# Fitting a nanobody to a bacterial EVE domain protein

This site on a bacterial EVE domain-containing protein poses a mixed chemical problem. Greasy side chains lie among charged ones and stretches of exposed backbone, so a binder must cover the nonpolar surface without leaving polar groups stranded. Here the binder was a 118-residue nanobody. Every structure and binding outcome below was computed by a prediction model, and none was measured experimentally.

Target sequence: MKHWIAVISRAHARIAADSGFLQVCHGKAAPLRKTRAGDEVFIYCPRSEIGSGEILKTVEYQCVFNDDDIYQVEQFPGFKPFRKNVTFNRNFQSVALKDVIGLEFNTDPHWGMLARRGFFEISTHDAELLRIAMRRLE

Starting nanobody: QVQLVESGGGLVQAGGSLRLSCAASGSISSIRSMGWYRQAPGKERELVAAILGSSGNTYYADSVKGRFTISRDNAKNTVYLQMNSLKPEDTAVYYCAATSSSSPYAYWGQGTQVTVSS

Predicted starting complex, target first:
Amino acid sequence: MKHWIAVISRAHARIAADSGFLQVCHGKAAPLRKTRAGDEVFIYCPRSEIGSGEILKTVEYQCVFNDDDIYQVEQFPGFKPFRKNVTFNRNFQSVALKDVIGLEFNTDPHWGMLARRGFFEISTHDAELLRIAMRRLE
Amino acid sequence: QVQLVESGGGLVQAGGSLRLSCAASGSISSIRSMGWYRQAPGKERELVAAILGSSGNTYYADSVKGRFTISRDNAKNTVYLQMNSLKPEDTAVYYCAATSSSSPYAYWGQGTQVTVSS
């Protein structure tokens, strides 16, 4: 099982959570080909909306790929993104990225480049920290 | 500003126990997460245990699971690290760290030496 960060706006993350799919990197297929059923994704939202909106810098959701099926849709005329179906964990809450003490991926000098890629792999250590930070207390 | 003051380090025989304390003062209402790092000579600083975010969930490094326990006394703004079944490889300087809603940077204590003799 691999662990991933997807970088998308909160508005788009909410649509993904409501619909049960994930598209990344402007709808490209290549990033999705690197994933397998059961892989875990943490959705990082730098802003509330694309290109504008409130600065957030929050991890809003966690989801898992349901299967290996990459499919294409026409979202609107001229835009045909690739998607994979995912299941979102409803017991997780959002967390400010800076409040997850001990993360490694965001201390790397290349963090800015990773964030601009929009989809990248993280360590088991970072995934465990995010999962623990996001879990609701009962 | 948040100040962190560690105490409880020292010399102990293998198999023994120590309890570290980290008292926070200053702008303590802004503190979100607190934890313990350690750094042995010639090694990188590693996260040992933490109380994460507003959830209060705890993290432990695999090397200390079952032996170390982190806890918080919110009334005293103090975080504890109970270290049991200590091993020579636990020898390090232990640092308390905290994140704050009012600062982009973590706050650090000055560190406390823990030495476990075989």
């Amino acid at each position: 099982m691999k662990h991933w960060i997807a970088v998308i706006s909160r508005a788009h993350a909410r649509i993904a959570a409501d619909s049960g799919f994930l598209q990344v990197c402007h709808g490209k297929a290549a990033p999705l080909r690197k994933t397998r059923a059961g892989d875990e994704v943490f959705i990082y939202c730098p802003r509330s909306e694309i290109g504008s909106g409130e600065i957030l810098k929050t991890v809003e959701y966690q989801c898992v790929f349901n299967d290996d099926d990459i499919y294409q849709v026409e979202q609107f005329p001229g835009f045909k993104p690739f998607r994979k179906n995912v299941t979102f964990n409803r017991n997780f809450q959002s967390v400010a990225l800076k409040d997850v003490i001990g993360l490694e991926f965001n201390t790397d000098p290349h963090w800015g480049m990773l964030a601009r890629r929009g989809f990248f792999e993280i360590s088991t250590h970072d995934a465990e920290l995010l999962r623990i930070a996001m879990r609701r207390l009962e | 500003q948040v100040q962190l003051v560690e105490s409880g380090g020292g010399l102990v025989q293998a198999g023994g126990s120590l309890r570290l304390s980290c008292a926070a003062s200053g702008s303590i209402s802004s503190i979100r997460s607190m934890g313990w790092y350690r750094q042995a000579p010639g090694k990188e600083r590693e996260l040992v245990a933490a109380i994460l975010g507003s959830s209060g969930n705890t993290y432990y490094a695999d090397s200390v699971k079952g032996r170390f326990t982190i806890s918080r006394d919110n009334a005293k703004n103090t975080v504890y690290l109970q270290m049991n079944s200590l091993k020579p490889e636990d020898t390090a300087v232990y640092y308390c760290a905290a994140t704050s809603s009012s600062s982009p940077y973590a706050y650090w204590g000055q560190g406390t030496q823990v030495t476990v003799s075989s």

Numbering runs sequentially along each chain, without an antibody scheme. Target residues are labelled as such, and all others belong to the nanobody. Each mutant was built on the current lead, initially the starting nanobody, and compared with it.

## L to I at position 52

In CDR2, L52 rested against target I132 and A133. With isoleucine there, predicted binding came out about equal, and leucine stayed. I52 touched the same residues, suggesting that either isomer suits this patch, although S103 lost its backbone hydrogen bond to target K98.

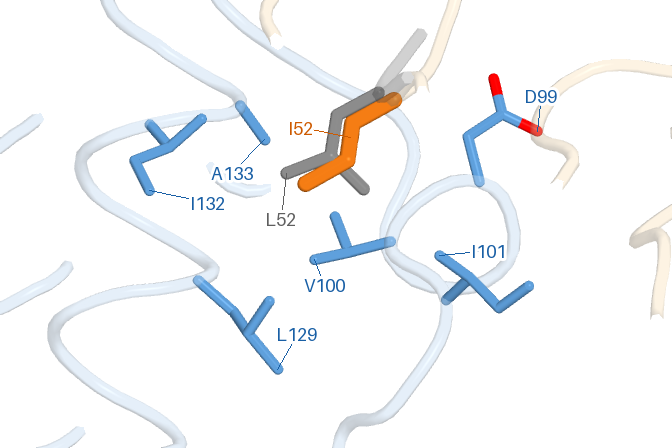
L to I at position 52, with the old side chain gray, the new one orange and target residues, including I132 and A133, blue. The close-ups each come from a single predicted structure, whose polar contacts are dashed; the discussion ignores those that don't recur across predictions.

## G to W at position 35

G35 in CDR1 only grazed target I101. The predicted change in binding was a large decrease. The model could not place this mutant reliably, perhaps because tryptophan's double ring had no room.

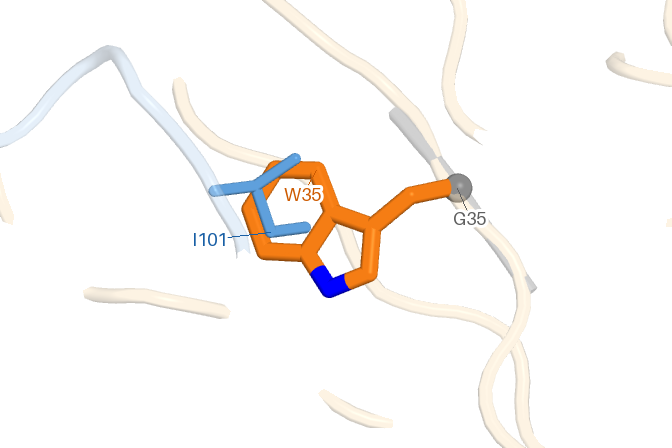
G to W at position 35, overlaid on the earlier pose beside target I101.

## S to A at position 33, Y to V at position 59

S33 in CDR1 hydrogen-bonded to the backbone of target D99. Y59 in CDR2 hydrogen-bonded to target H125 and lay against target E128, L129 and I132. Taken together, the mutations appeared to strongly disfavor predicted binding. No dependable pose emerged, and losing either the serine hydroxyl or the tyrosine ring could have been responsible.

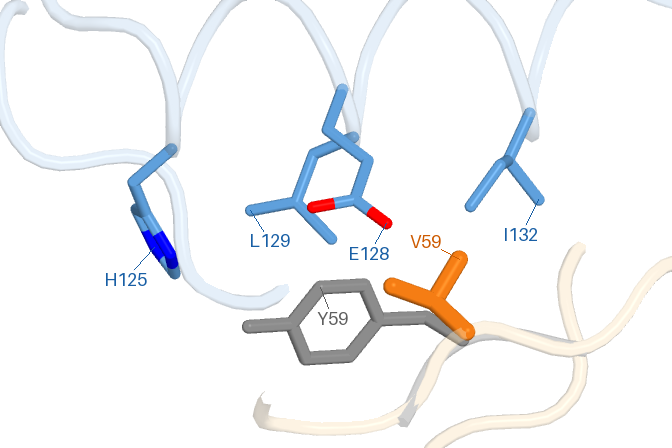
Y to V at position 59, overlaid on the earlier pose near target H125, E128, L129 and I132.

## G to L at position 35, G to A at position 56, S to N at position 102

G35 brushed target I101, G56 in CDR2 brushed target L137, and S102 in CDR3 had no steady partner. The effect on modelled binding was strongly negative, and the pose was uncertain. Crowding at position 35 would fit the tryptophan result, but the other mutations may have contributed.

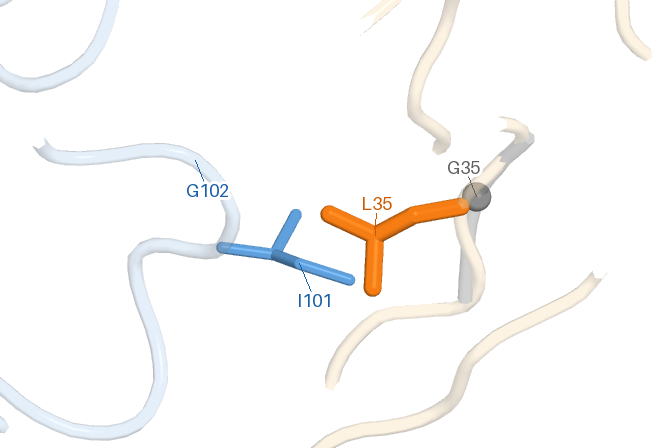
G to L at position 35, overlaid on the earlier pose near target I101 and G102.

## N to D at position 57

N57 in CDR2 hydrogen-bonded to the backbone of target I132 and R135 and touched target I132 and L137. With aspartate, predicted binding came out far weaker, with no settled pose. Asparagine's amide can donate hydrogen bonds to backbone carbonyls, whereas charged aspartate cannot, which probably mattered more than their similar shapes.

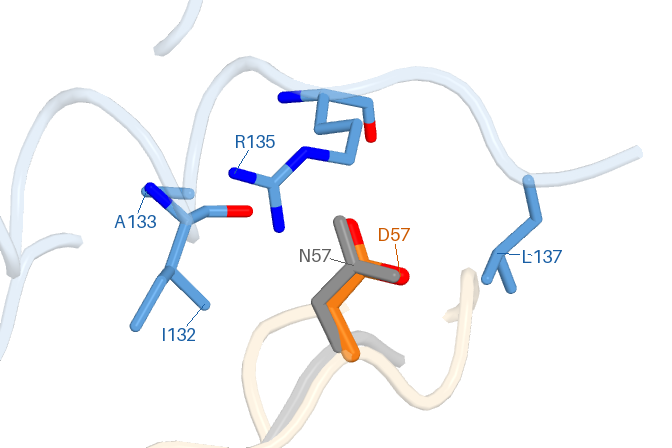
N to D at position 57, overlaid on the earlier pose near target I132, R135 and L137.

## A to I at position 50

A50 in CDR2 sat against target I101. Computed binding fell sharply, and the nanobody found no convincing position. A methyl group apparently fitted where a larger, branched side chain did not.

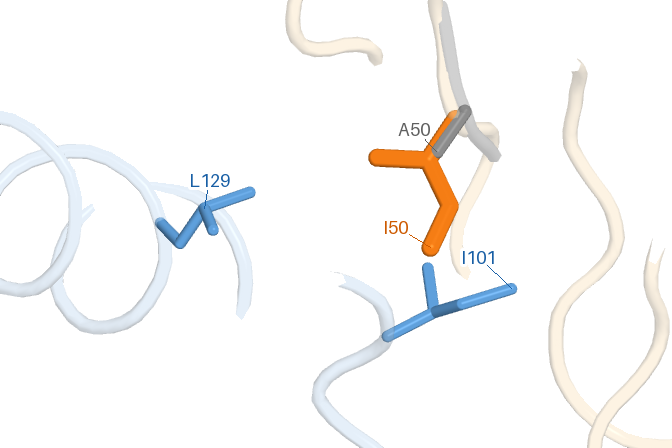
A to I at position 50, overlaid on the earlier pose near target I101 and L129.

## S to D at position 103

S103 in CDR3 made a backbone hydrogen bond to target K98. Taken on its own, aspartate appeared to favor predicted binding, and this mutant became the current lead. D103 kept the same bond, so direct contacts did not explain the gain. Longer-range attraction to the lysine is possible, but no salt bridge was seen.

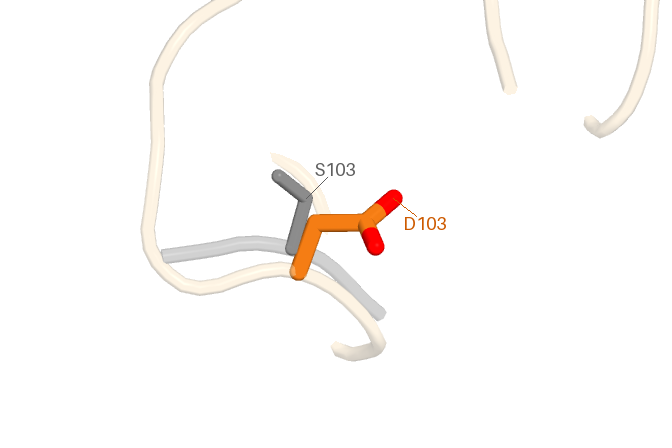
S to D at position 103, with no target residue near enough to draw.

## G to A at position 35, N to I at position 57, Y to V at position 59

G35 skimmed target I101, N57 bonded to the target backbone, and Y59 contacted the target helix from H125 to I132. The effect on predicted binding was severely negative, leaving no trustworthy pose. Losing the amide and the aromatic ring offered a likely explanation, though no single mutation could be blamed.

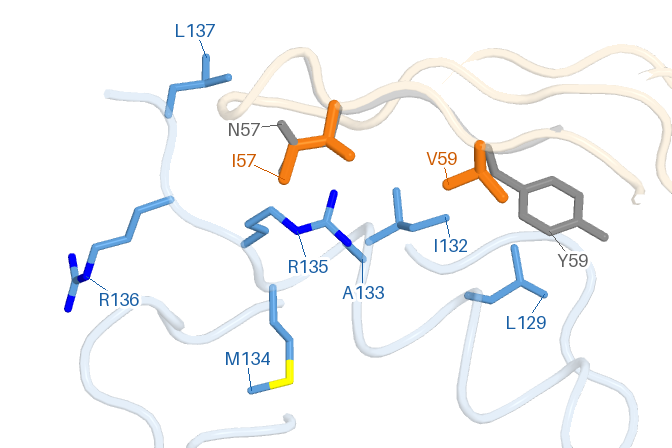
Y to V at position 59 and N to I at position 57, overlaid on the earlier pose near target L129, I132 and R135.

## S to L at position 100

S100 in CDR3 used its backbone to hydrogen-bond to target K98. With leucine, modelled binding came out about level with the current lead, which stayed. The bond survived, plausibly because it needed no particular side chain. Elsewhere, R32 gained a salt bridge to target D99 and L52 reached target V100, while S101 lost its backbone bond to target K98.

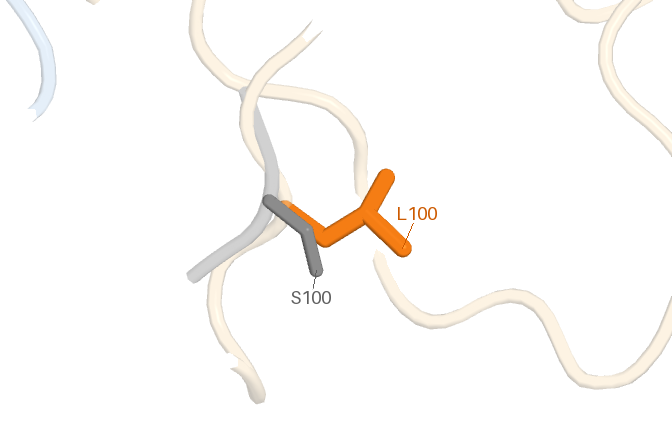
S to L at position 100, with no target residue within drawing range.

## S to T at position 55, S to D at position 100

S55 in CDR2 touched target L137, while S100 made its backbone bond to target K98. The result was a steep decrease in predicted binding. Without a reliable pose, contacts could not show which mutation caused it.

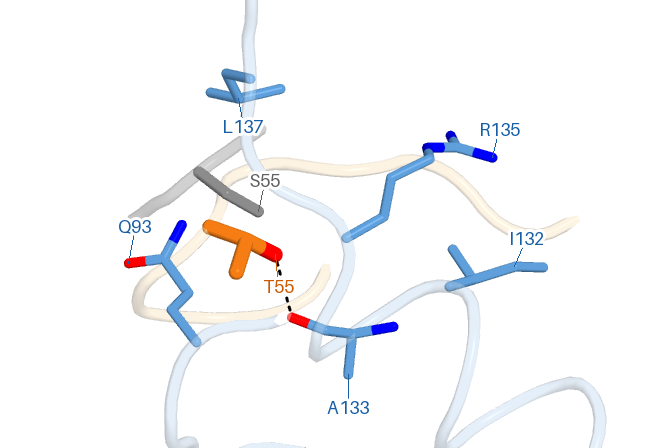
S to T at position 55, near target Q93, A133 and L137.

## S to N at position 55, Y to R at position 59, S to L at position 101

S55 lay against target L137, Y59 covered target E128, L129 and I132, and the backbone of S101 in CDR3 bonded to target K98. As a group, these mutations appeared to heavily disfavor computed binding, and the complex was poorly defined. Placing arginine's charge over nonpolar side chains was one possible cause.

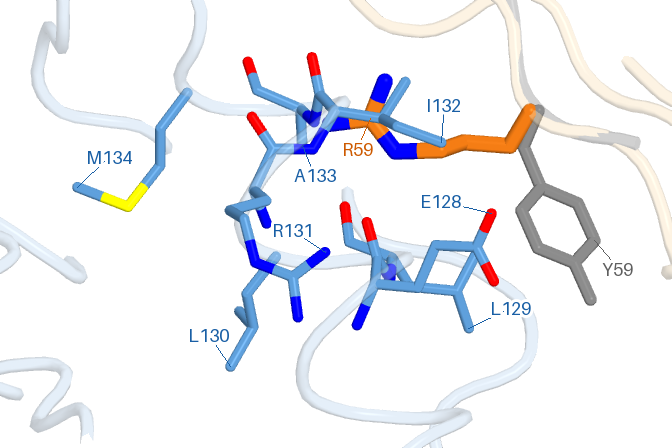
Y to R at position 59, overlaid on the earlier pose near target E128, L129 and I132.

## L to F at position 52, S to D at position 102

L52 contacted target I132 and A133, while S102 scarcely reached target K98. The effect on predicted binding was positive, and both mutations joined D103 in the current lead.

F52 kept leucine's contacts and added target V100, whereas D102 had no steady partner. S33 met target I101, N57 touched target L137, and S55 hydrogen-bonded to the backbone of target A133, although Y59 lost its bond to target H125. The broader ring may have covered the greasy patch better, but its contribution could not be separated from that of the added charge.

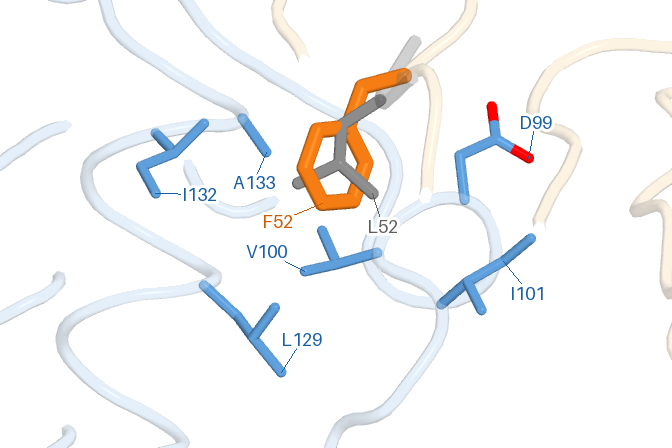
L to F at position 52, near target V100, I132 and A133.

## S to L at position 100, alongside F52 and D102

S100 still made its backbone bond to target K98. With leucine this time, predicted binding came out weaker than for the current lead. The bond persisted, and S33 gained contact with target D99, as did A50 with target I101. However, S33 and Y37 lost touch with target I101, and N57 with target L137. Leucine seemed to shift the wider interface in both backgrounds, at a cost that depended on its neighbours.

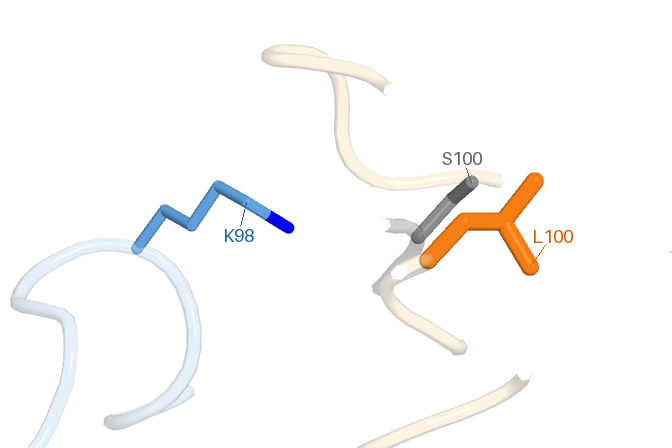
S to L at position 100, beside target K98.

## S to G at position 54

S54 in CDR2 leaned on target V95. There was essentially no change in predicted binding, and serine stayed. G54 made no lasting contact, suggesting that the one with target V95 contributed little.

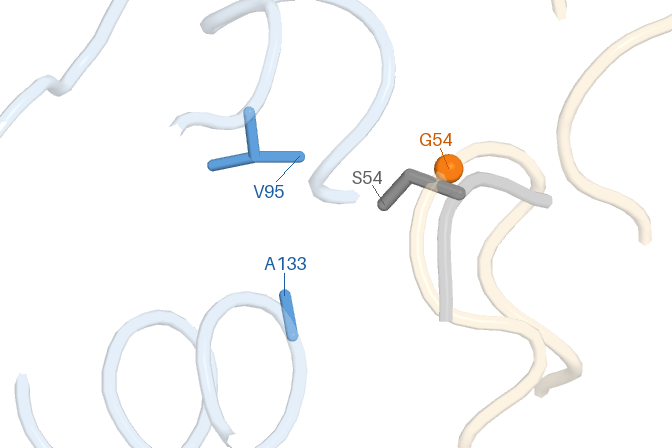
S to G at position 54, near target V95 and A133.

## S to P at position 54, S to T at position 55, A to M at position 106

S54 touched target V95, S55 bonded to the backbone of target A133, and A106 in CDR3 had no regular partner. Taken together, the mutations appeared to favor modelled binding, and all three entered the current lead.

P54 made no steady contact, T55 traded the hydrogen bond for contact with target Q93, and M106 reached target I101. A50 also met target I101 as S33 and Y37 left it, and L47 lost target L129. Methionine's nonpolar reach or proline's stiffening of the loop may have helped, but neither was tested alone.

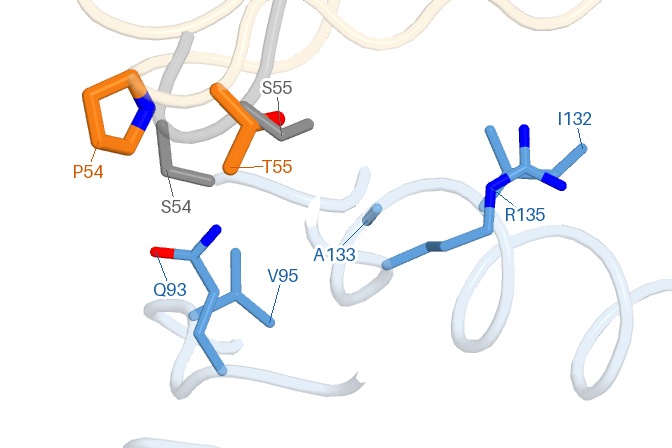
S to T at position 55 and S to P at position 54, near target Q93, V95 and A133.

## F to R at position 52

F52 covered target V100, I132 and A133. Arginine's effect on predicted binding was sharply negative, and no clear pose remained. This patch had accepted leucine, isoleucine and phenylalanine, so burying a charge was the likely problem.

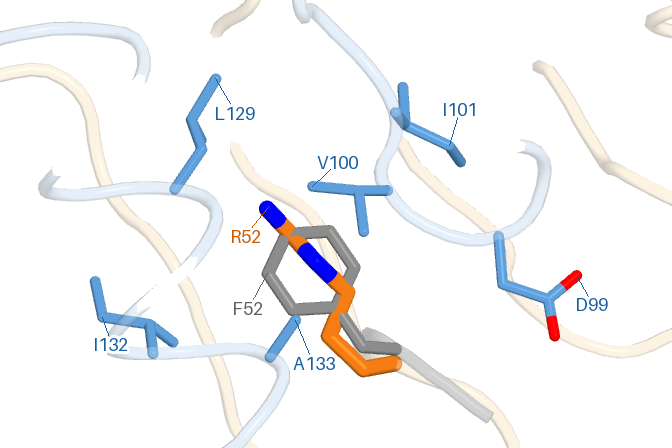
F to R at position 52, near target V100, I132 and A133.

## T to K at position 99

T99 in CDR3 hydrogen-bonded to target D99. With lysine, computed binding came out far weaker. K99 formed no salt bridge with that aspartate, instead bonding to the backbone of target K98 and pressing against target K98, V100 and I101. Despite some new contacts elsewhere, Y37 lost its bond to the backbone of target G102, and L47 and A50 lost target I101. The long side chain may have pushed the interface out of register.

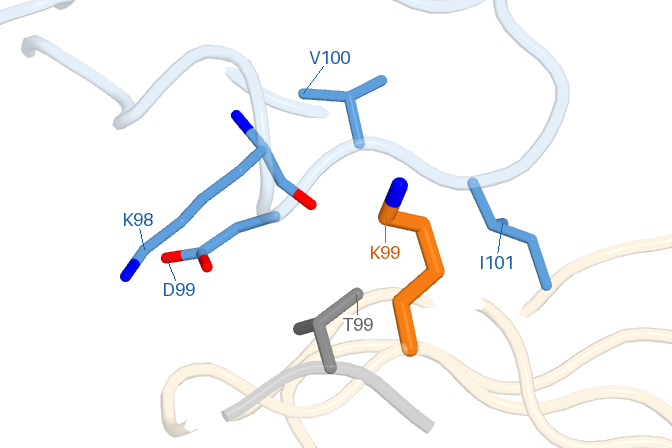
T to K at position 99, near target K98, D99, V100 and I101.

## S to L at position 33

S33 touched target D99 and hydrogen-bonded to its backbone. Predicted binding dropped greatly, and the model gave no firm placement. Leucine added bulk and, like the earlier alanine, removed the hydroxyl, suggesting that this spot suits a small hydrogen-bonding residue.

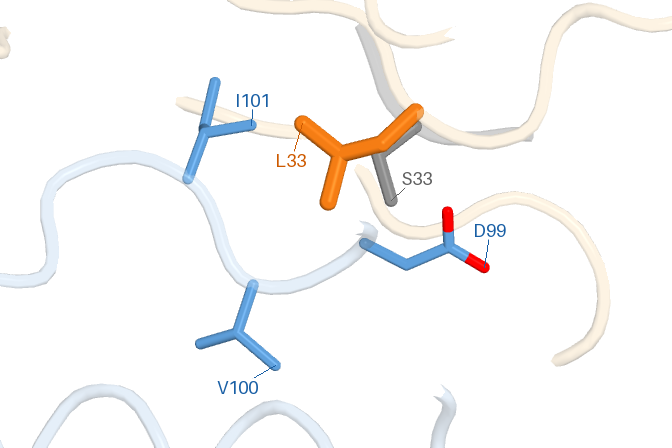
S to L at position 33, near target D99, V100 and I101.

## The resulting nanobody

The best design carried F52, P54, T55, D102, D103 and M106. Its predicted binding was far better than that of the starting nanobody, and its interface was modelled with confidence.

Final sequence: QVQLVESGGGLVQAGGSLRLSCAASGSISSIRSMGWYRQAPGKERELVAAIFGPTGNTYYADSVKGRFTISRDNAKNTVYLQMNSLKPEDTAVYYCAATSSDDPYMYWGQGTQVTVSS

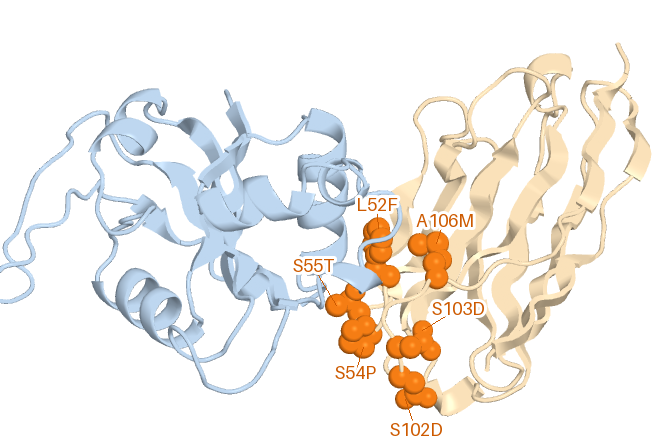
The whole final complex, with the target pale blue, the nanobody pale orange and the mutated side chains as orange spheres.

## What this target wants

The predictions favor nonpolar cover over target V100, I101, L129, I132 and A133. In the best design, F52, Y59 and M106 supplied it with A50 and framework L47. Position 52 suits a hydrophobic side chain, while positions 35 and 50 appear to need small ones. Every mutant lacking Y59 fared far worse, though each also carried other mutations.

Around that core, the predictions favor neutral hydrogen-bonding side chains aimed at the target backbone: S33, Y37 and N57. T99 bonded to target D99, and R32 and K65 formed salt bridges with target D99 and E128, respectively. The CDR3 backbone held target K98, and aspartate at position 103 was the only mutation predicted to help by itself.

The changes that the predictions advise against are bulk at positions 33, 35 and 50, arginine at 52, aspartate at 57 and lysine at 99.